Designing a minibinder for a pyridoxamine 5'-phosphate oxidase family protein

The target is a pyridoxamine 5'-phosphate oxidase family protein from Ignavibacteria bacterium.

Target sequence: MKSRITQIRDMSVIEQELTHGKAGVLSFISPDEELVQAVVPYLYLDKNIYLFFEESDENFLSMNFDNNVSFAVFKAENGKEASSLAKGYKLLQILCRGIIRRVEEVRSAEEVYTQYINKYYSGSEGEESFIGIRGVFIDTEEIQASSVSA

Starting binder: SHPLTPKEREILALVDELDDEDIPEESKARFRELFNAGRPPLFAINVTDVKNRMSPEKAMIFAVLLIMVLYGS

The two are predicted to dock like this:
């Protein structure tokens, strides 16, 4: 089945959608050359996509830092009925490609983590510990946004 | 936890329909556990094995549905 793809070029619109997106799909090749795909919550800040992991998380331990990753955010254009998602549905797709890197400074990672927690758990700022948490970010090289119809 | 909205029930039914074709039972149990926690997950949810069983279009729809169930209201 052919999909219709209409490119979206307005970076203000794209960044608004990245800012308000709830989660995306991270895809990367591990050092063992296995594809890893995960749904990840994220924070879009200063043109970077920040992710946080427990330090023992197998997805984090499988990361091939300083290498390319892809990250996709999807939004249902009308978002109204789940049953219509499989039948002629329109989706906004934002595909980001970039280099996955560690957030090296602990204080910087912790400051961003506070904003990340506030994104998901309003009013819970002091309840989510940064102990045992690692921050990473995608240093974005390319962002493509499109409306995808089937 | 709280009662499911009609939309949430519809989304969960669609995920259950996918179970017979593409989703391992362990993954279904994990997704239900995450949903029943009543909070958006803060960390990665590995979907490699599920997406490997799907066409690209189905995998995209699955990802959208999973995100709506876990982070939508």
């Amino acid at each position: 089945m052919k999909s219709r793809i209409t490119q979206i070029r307005d970076m203000s619109v794209i960044e608004q959608e990245l800012t308000h997106g709830k989660a995306g799909v991270l895809s990367f090749i591990s050092p063992d050359e296995e594809l890893v795909q995960a749904v990840v919550p994220y924070l879009y800040l200063d043109k970077n996509i920040y992710l946080f992991f427990e330090e023992s998380d197998e997805n984090f331990l499988s990361m091939n830092f300083d290498n390319n990753v892809s990250f996709a955010v999807f939004k249902a254009e009308n978002g109204k009925e789940a049953s219509s998602l499989a039948k002629g549905y329109k989706l906004l797709q934002i595909l980001c490609r970039g280099i996955i890197r560690r957030v090296e400074e602990v204080r910087s990672a912790e400051e961003v983590y506070t904003q990340y927690i506030n994104k998901y758990y309003s009013g819970s700022e002091g309840e989510e510990s940064f102990i045992g948490i690692r921050g990473v970010f995608i240093d974005t090289e390319e962002i493509q946004a499109s409306s995808v119809s089937a | 936890s709280h009662p499911l909205t009609p939309k949430e029930r519809e989304i969960l039914a669609l995920v259950d329909e996918l179970d017979d074709e593409d989703i391992p039972e362990e993954s279904k149990a994990r997704f239900r556990e995450l949903f029943n926690a009543g909070r958006p997950p803060l960390f990665a949810i590995n979907v490699t094995d599920v997406k490997n069983r799907m066409s690209p279009e189905k995998a995209m729809i699955f990802a959208v549905l999973l995100i709506m169930v876990l982070y939508g209201s």

Every structure and binding outcome here is a computer prediction, and none comes from an experiment.

1. What do A44G and K51L do to the starting binder? Its loop residue A44 rests against target F53 and N59, and K51, in helix 3, against target Q37. The result is a predicted gain, and this mutant becomes the parent. G44 only grazes the target, while L51 keeps the Q37 contact. Glycine may relax the loop, or leucine may pack better than flexible, charged lysine, but neither mutation is tested alone.

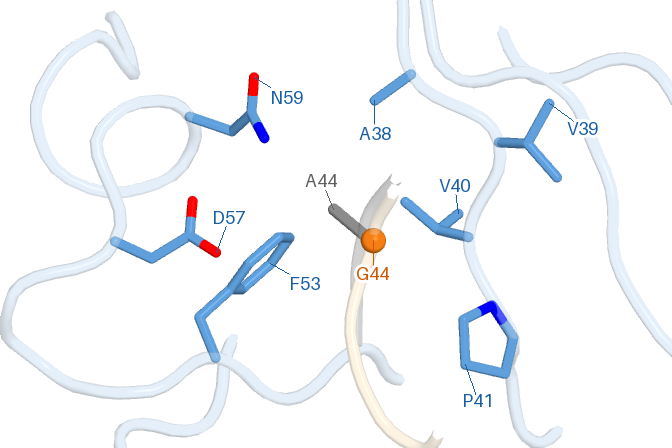
A44G near target F53 and N59, with the old side chain gray, the new orange and target residues blue. In every panel, a dashed line is a polar contact in that particular model; the text follows the consensus of the predictions, so the two can differ.

2. How does the parent respond to D20E and R39I? Both sit in loops: D20 brushes target L85, while R39 lies against target Y121 and forms a salt bridge with E128. The pair is expected to reduce affinity sharply, and no reliable bound structure emerges. Losing arginine's charge and reach is the likelier cause.

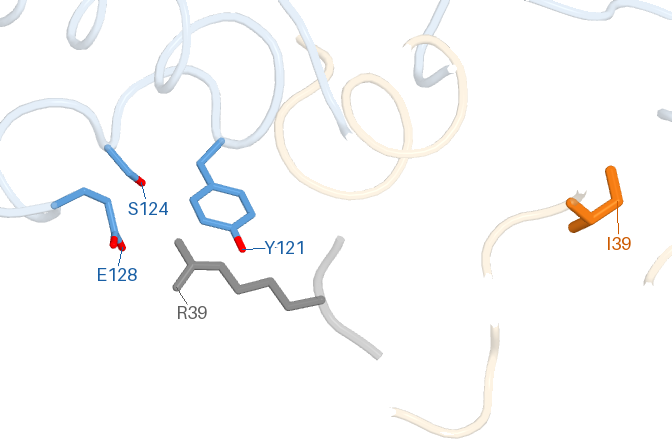
R39I overlaid on the parent's pose, near target Y121 and E128.

3. What about D22Q, P41I and V47M? Binder D22 and P41 skim target S84 and P41, respectively. Loop residue V47 shares a backbone hydrogen bond with target Q37 and nestles against Q37, A38 and V39. A large predicted loss follows, with no dependable placement of the binder. Methionine may fit valine's site poorly, or removing proline may loosen the loop.

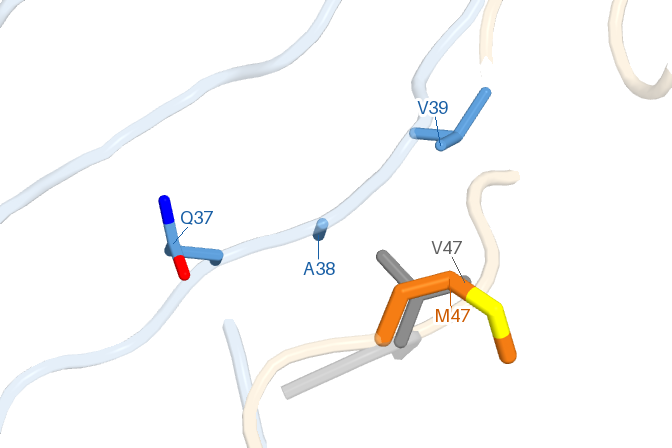
V47M beside target Q37, A38 and V39.

4. Do M68E and Y71F in helix 4 make a difference? M68 grazes target A82, and Y71 lies against target K22, A23, P41 and Y120. Predicted affinity is essentially unchanged, so the parent stays. F71 keeps those partners and E68 brushes target A76, though binder L42 loses target Y120. The ring at 71 seems to matter more than its hydroxyl.

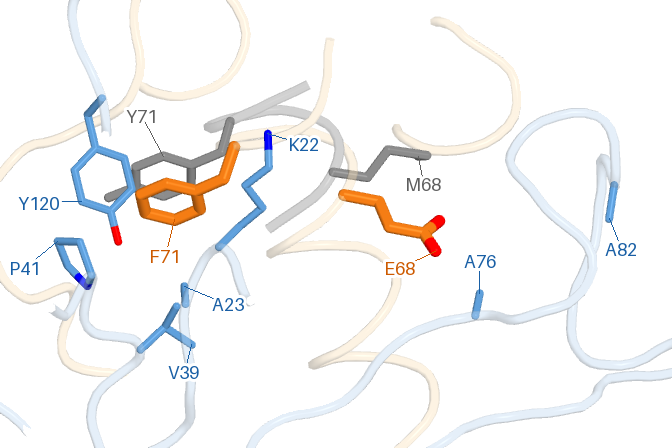
Y71F and M68E with target K22, A23, P41, A76, A82 and Y120.

5. What happens with V47F and I67V? V47 lies along the target's Q37–V39 strand, and I67, in helix 4, meets target A23 and V39. This mutant is expected to reduce affinity greatly. F47 keeps its backbone bond but packs only against V39, while V67 retains just A23. The ring may be too bulky, the valine too short, or both.

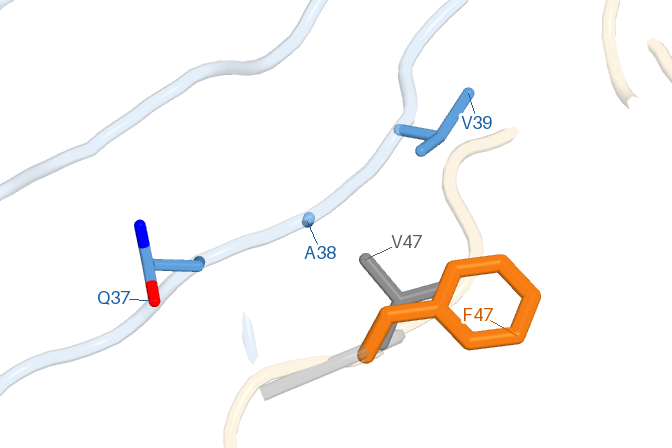
V47F beside target Q37, A38 and V39.

6. How do two phenylalanines, L42F and L51F, fare? Loop residue L42 hydrogen-bonds through its backbone to target Y116 and contacts I117, Y120, Y121 and E128; binder L51 leans on target Q37. The predicted loss is large. F42 trades those partners for target Y113, F51 makes only glancing contact, and binder P40 loses target Y121. The extra bulk probably displaces the loop.

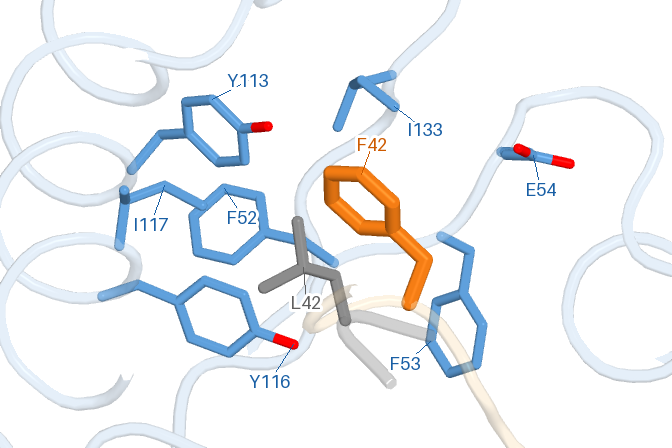
L42F among target Y113, Y116 and I117.

7. What comes of F43L, L51I and M60Q? Loop residue F43 sits against target F52, F53, E54 and I133, L51 against target Q37, and M60, in helix 4, against target F74 and L91. Together they bring a large predicted loss, leaving the binding arrangement uncertain. Removing a ring and adding a polar amide could weaken two largely hydrophobic patches at once.

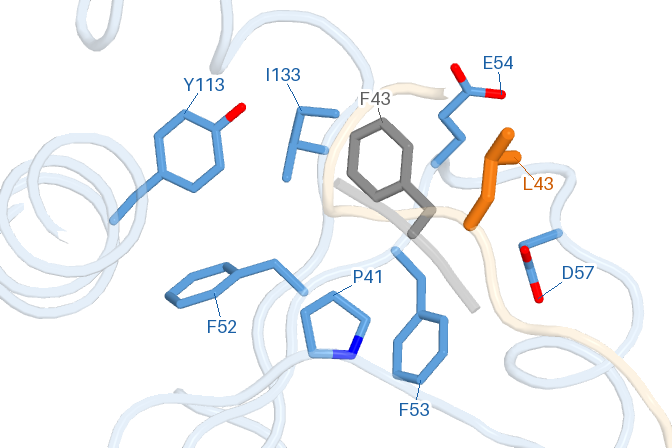
F43L with target F52, F53, E54 and I133.

8. Where do R39P and T48E lead? R39 engages target Y121 and E128, while T48, in helix 3, hydrogen-bonds to the backbone of target Q37 through both backbone and side chain. They are expected to reduce affinity severely, and the complex cannot be modelled reliably. Plausibly, the missing salt bridge and hydroxyl both matter.

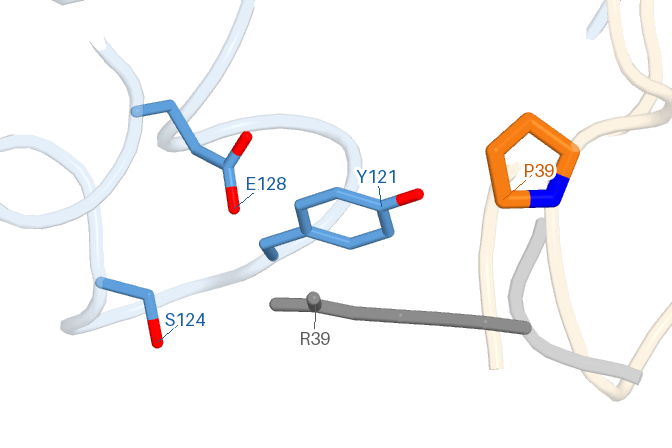
R39P superimposed on the parent's pose, near target Y121 and E128.

9. What do two glutamines, N52Q and M68Q, bring? N52, in helix 3, lightly touches target L35 and Q37, and M68 skims target A82. The pair is expected to enhance affinity, and both mutations pass into the new parent. Q52 grazes target Q37 and Q68 target A76, contacts too faint to explain the improvement.

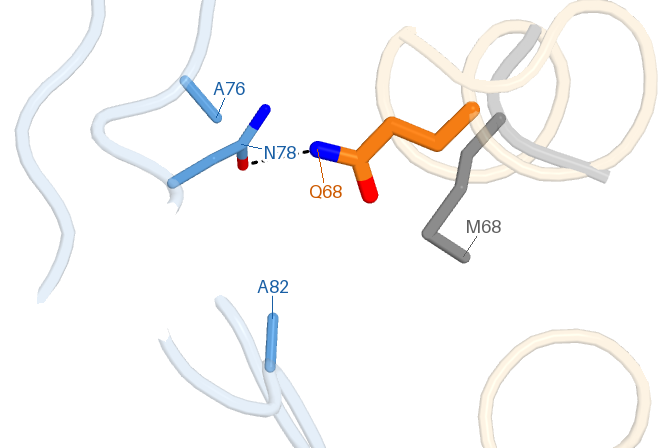
M68Q near target A76, N78 and A82.

10. Do D22E and T48S shift anything? D22, in helix 2, has no lasting target contact, and T48 bonds to the backbone of target Q37. Predicted binding holds about level, and neither mutation is kept. E22 stays clear of the target, S48 preserves threonine's bonds, and binder Q52 gains a hydrogen bond to the backbone of target L35. Threonine's methyl group looks dispensable.

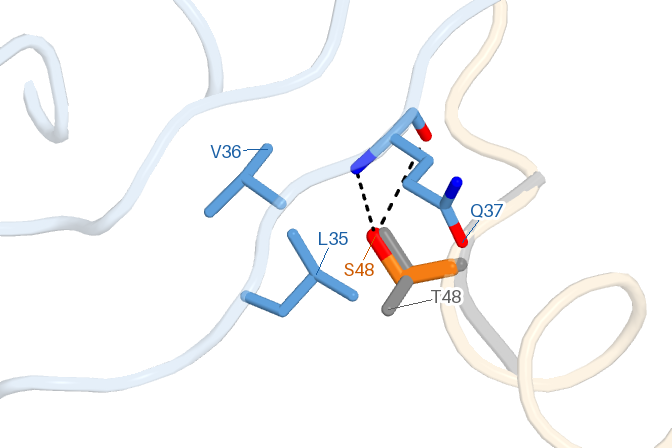
T48S beside target L35, V36 and Q37.

11. How does the loop take R39Y, F43T and G44I? R39 pairs with target E128, F43 covers the patch around target F52, and G44 skims target V39–P41, D57 and N59. A large predicted loss results, without a trustworthy pose. The lost charge, the lost ring or crowding at 44 could each be responsible.

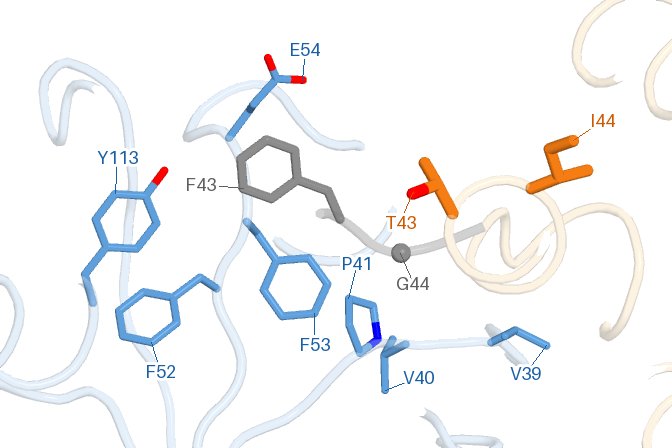
F43T and G44I overlaid on the parent's pose, near target V39, P41, F52 and F53.

12. What follows from K7R, L42N and I45H? K7, in helix 1, brushes target A82; L42 contacts target Y116, I117, Y120 and Y121; and I45 pairs backbones with target V39. The mutant is expected to reduce affinity steeply, and its position on the target is unresolved. Polar asparagine probably suits leucine's hydrophobic site poorly, though histidine may also disturb the loop.

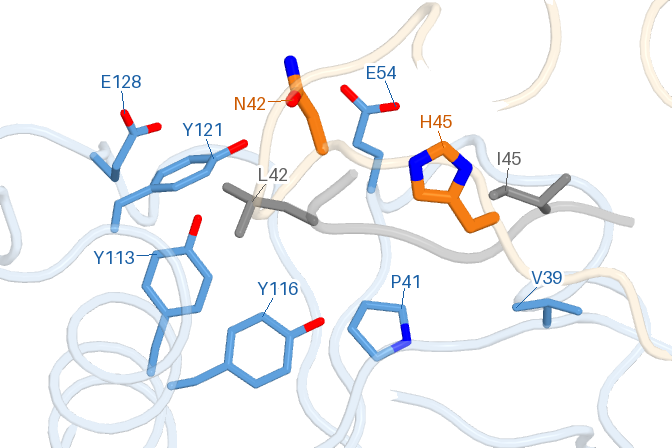
L42N and I45H laid over the parent's pose, near target V39, Y116 and Y121.

13. What is the effect of L65K and Y71H in helix 4? L65 meets target L85, and Y71 spans target K22, A23, P41 and Y120. It is a large predicted loss. K65 gives up L85, H71 loses A23, and binder M60 and S73 part from target Y89 and K22, respectively. The helix likely needs more nonpolar surface than these replacements offer.

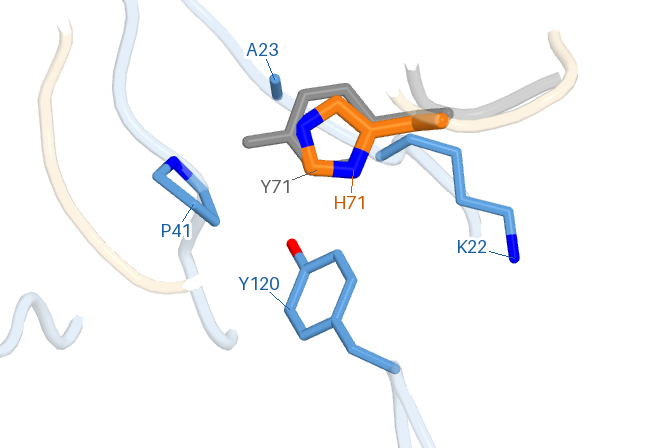
Y71H with target K22, A23, P41 and Y120.

14. And Y71V with S73Q? Y71 occupies that same site, while the binder's last residue, S73, rests on target K22. These are expected to reduce affinity substantially. V71 reaches only K22, Q73 has no stable partner, and binder R39 and P40 lose contacts, although binder E10 picks up target S83 and S84. Valine seems too small to replace the ring.

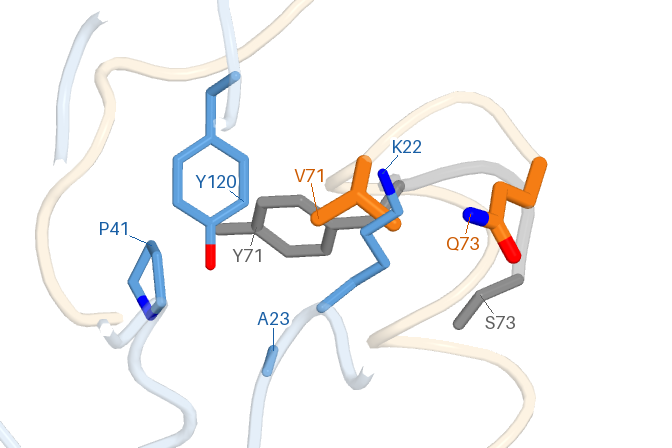
Y71V and S73Q near target K22, A23, P41 and Y120.

15. How do F43M and I67S compare with the parent? F43 contacts target F52, F53, E54 and I133, and I67 target A23 and V39. They give a predicted loss, though a less severe one. Both new side chains merely graze the target, and packing shifts around binder L42 and M60. Flexible methionine and small serine apparently leave their sites underfilled.

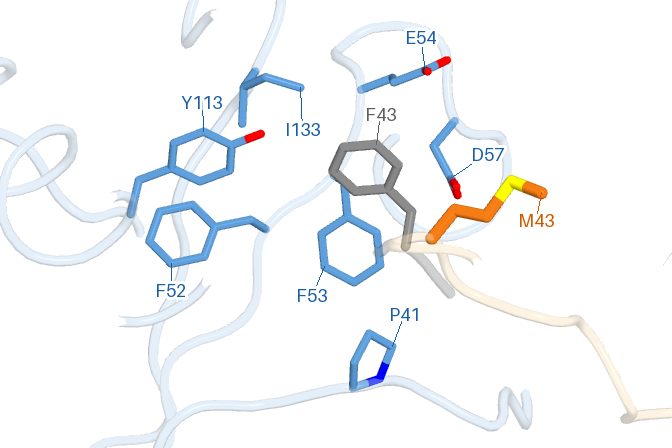
F43M with target F52, F53, E54 and I133.

16. What if the loop carries P40E and I45A? P40 lies against target Y121 and hydrogen-bonds to it through the backbone, while I45 pairs with the backbone of target V39. The predicted loss is large, and no convincing complex appears. Both replacements could in principle make those bonds, so the original side chains may serve to shape the loop.

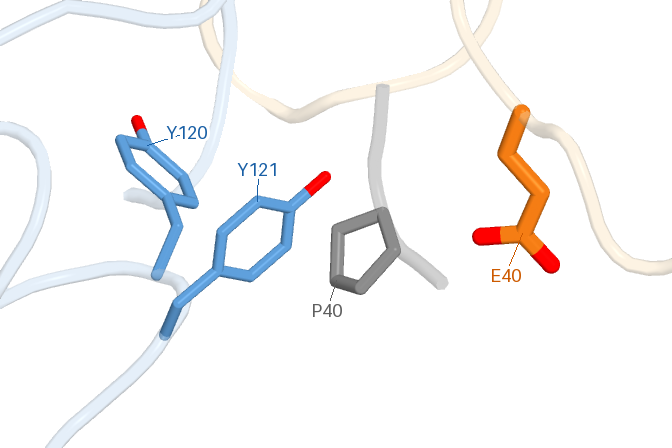
P40E superimposed on the parent's pose, beside target Y120 and Y121.

17. What do two glutamates, L51E and Q68E, do? L51 leans on target Q37, and Q68 brushes target A76. They are expected to reduce affinity markedly. E51 only skims target V25 and Q37, E68 has no persistent contact, and binder I67 loses target V39. Since mutant 4 tolerates E68, poorer packing at 51 is the stronger suspect.

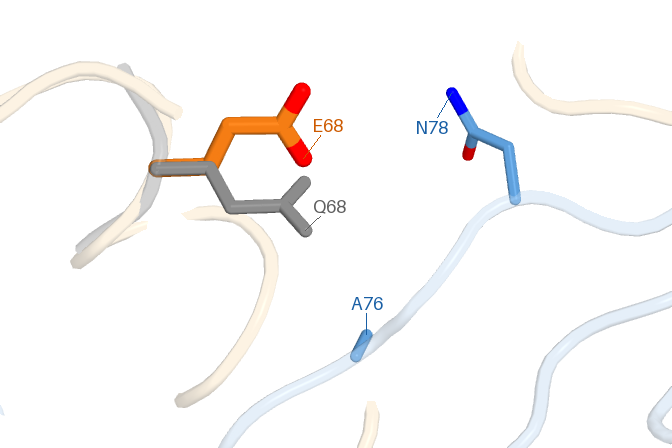
Q68E near target A76 and N78.

18. How about F43Y and L66R? F43 fills the site by target F52 and I133, and L66, in helix 4, grazes target V39. The answer is a large predicted loss, with no well-defined binding mode. Burying either a new hydroxyl or a new charge in nonpolar surroundings could account for it.

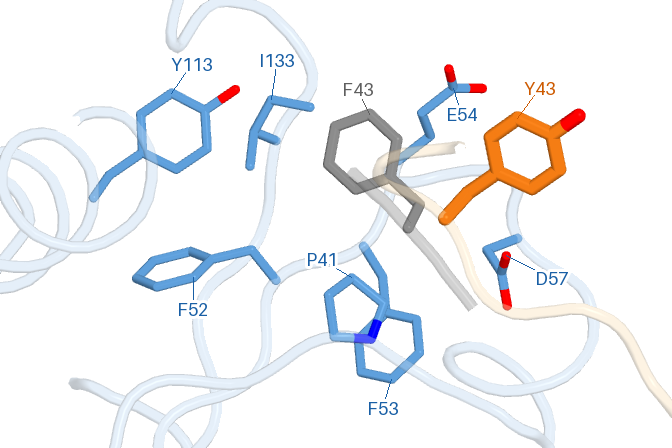
F43Y with target F52, F53, E54 and I133.

19. What do L4P, P24R and T48S produce? Neither L4, near the N-terminus, nor P24, in helix 2, touches the target consistently, while T48 bonds to the backbone of target Q37. There is a predicted gain, and all three are kept. P4 and R24 stay off the interface, S48 retains the bonds, binder Q52 bonds to the backbone of target L35, and binder I67 adds target G24. Mutant 10 also carries T48S without benefit, so the other mutations may help indirectly, but the contacts do not show how.

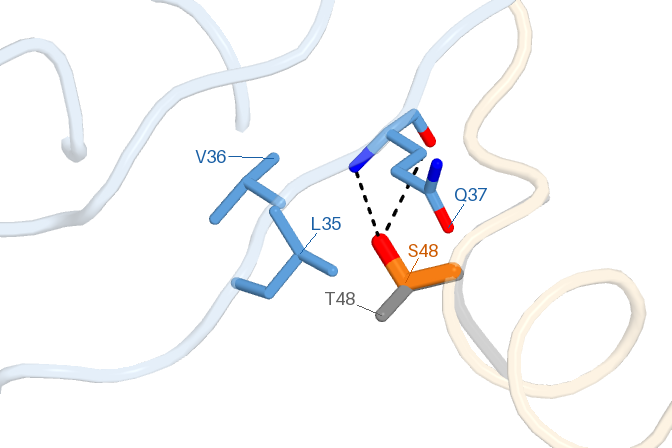
T48S alongside target L35, V36 and Q37.

Mutant 19 is the best design, carrying L4P, P24R, A44G, T48S, K51L, N52Q and M68Q. Its interface is confidently modelled, and its predicted gain over the start is large.

Final binder: SHPPTPKEREILALVDELDDEDIREESKARFRELFNAGRPPLFGINVSDVLQRMSPEKAMIFAVLLIQVLYGS

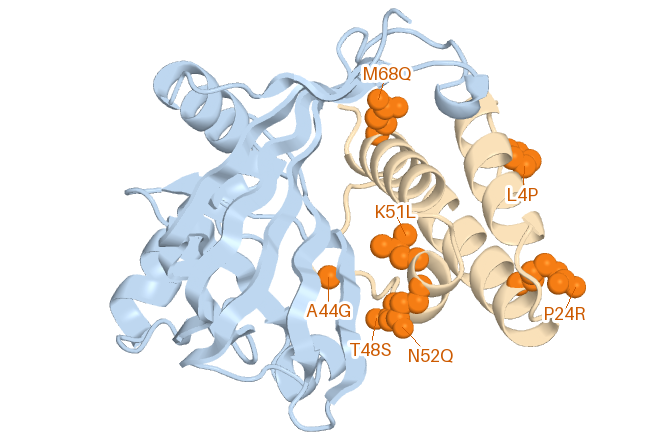
The final complex, with the target pale blue, the binder pale orange and side chains that differ from the start as orange spheres.

What does this target want from a binder? The predictions favor a loop with arginine at 39 for target E128, proline at 40 against target Y121, leucine at 42 beside target I117 and Y120, and phenylalanine at 43 by target F52 and I133. Binder I45, V47 and residue 48 then pair backbones with the target's Q37–V39 strand, with either serine or threonine supplying a hydroxyl at 48. Glycine at 44 with leucine at 51 is favored as a pair, as are glutamines at 52 and 68.

On helix 4, the predictions favor a hydrophobic face: binder M60, V64 and L65 over target F74, L85 and L91, isoleucine at 67 against target A23 and V39, and tyrosine or phenylalanine at 71. They argue against replacing binder R39, P40 or F43, enlarging 42 or 47, shrinking 67 or 71, and putting polar or charged groups at hydrophobic contacts. Because every mutant combines mutations, these preferences for single positions remain inferences.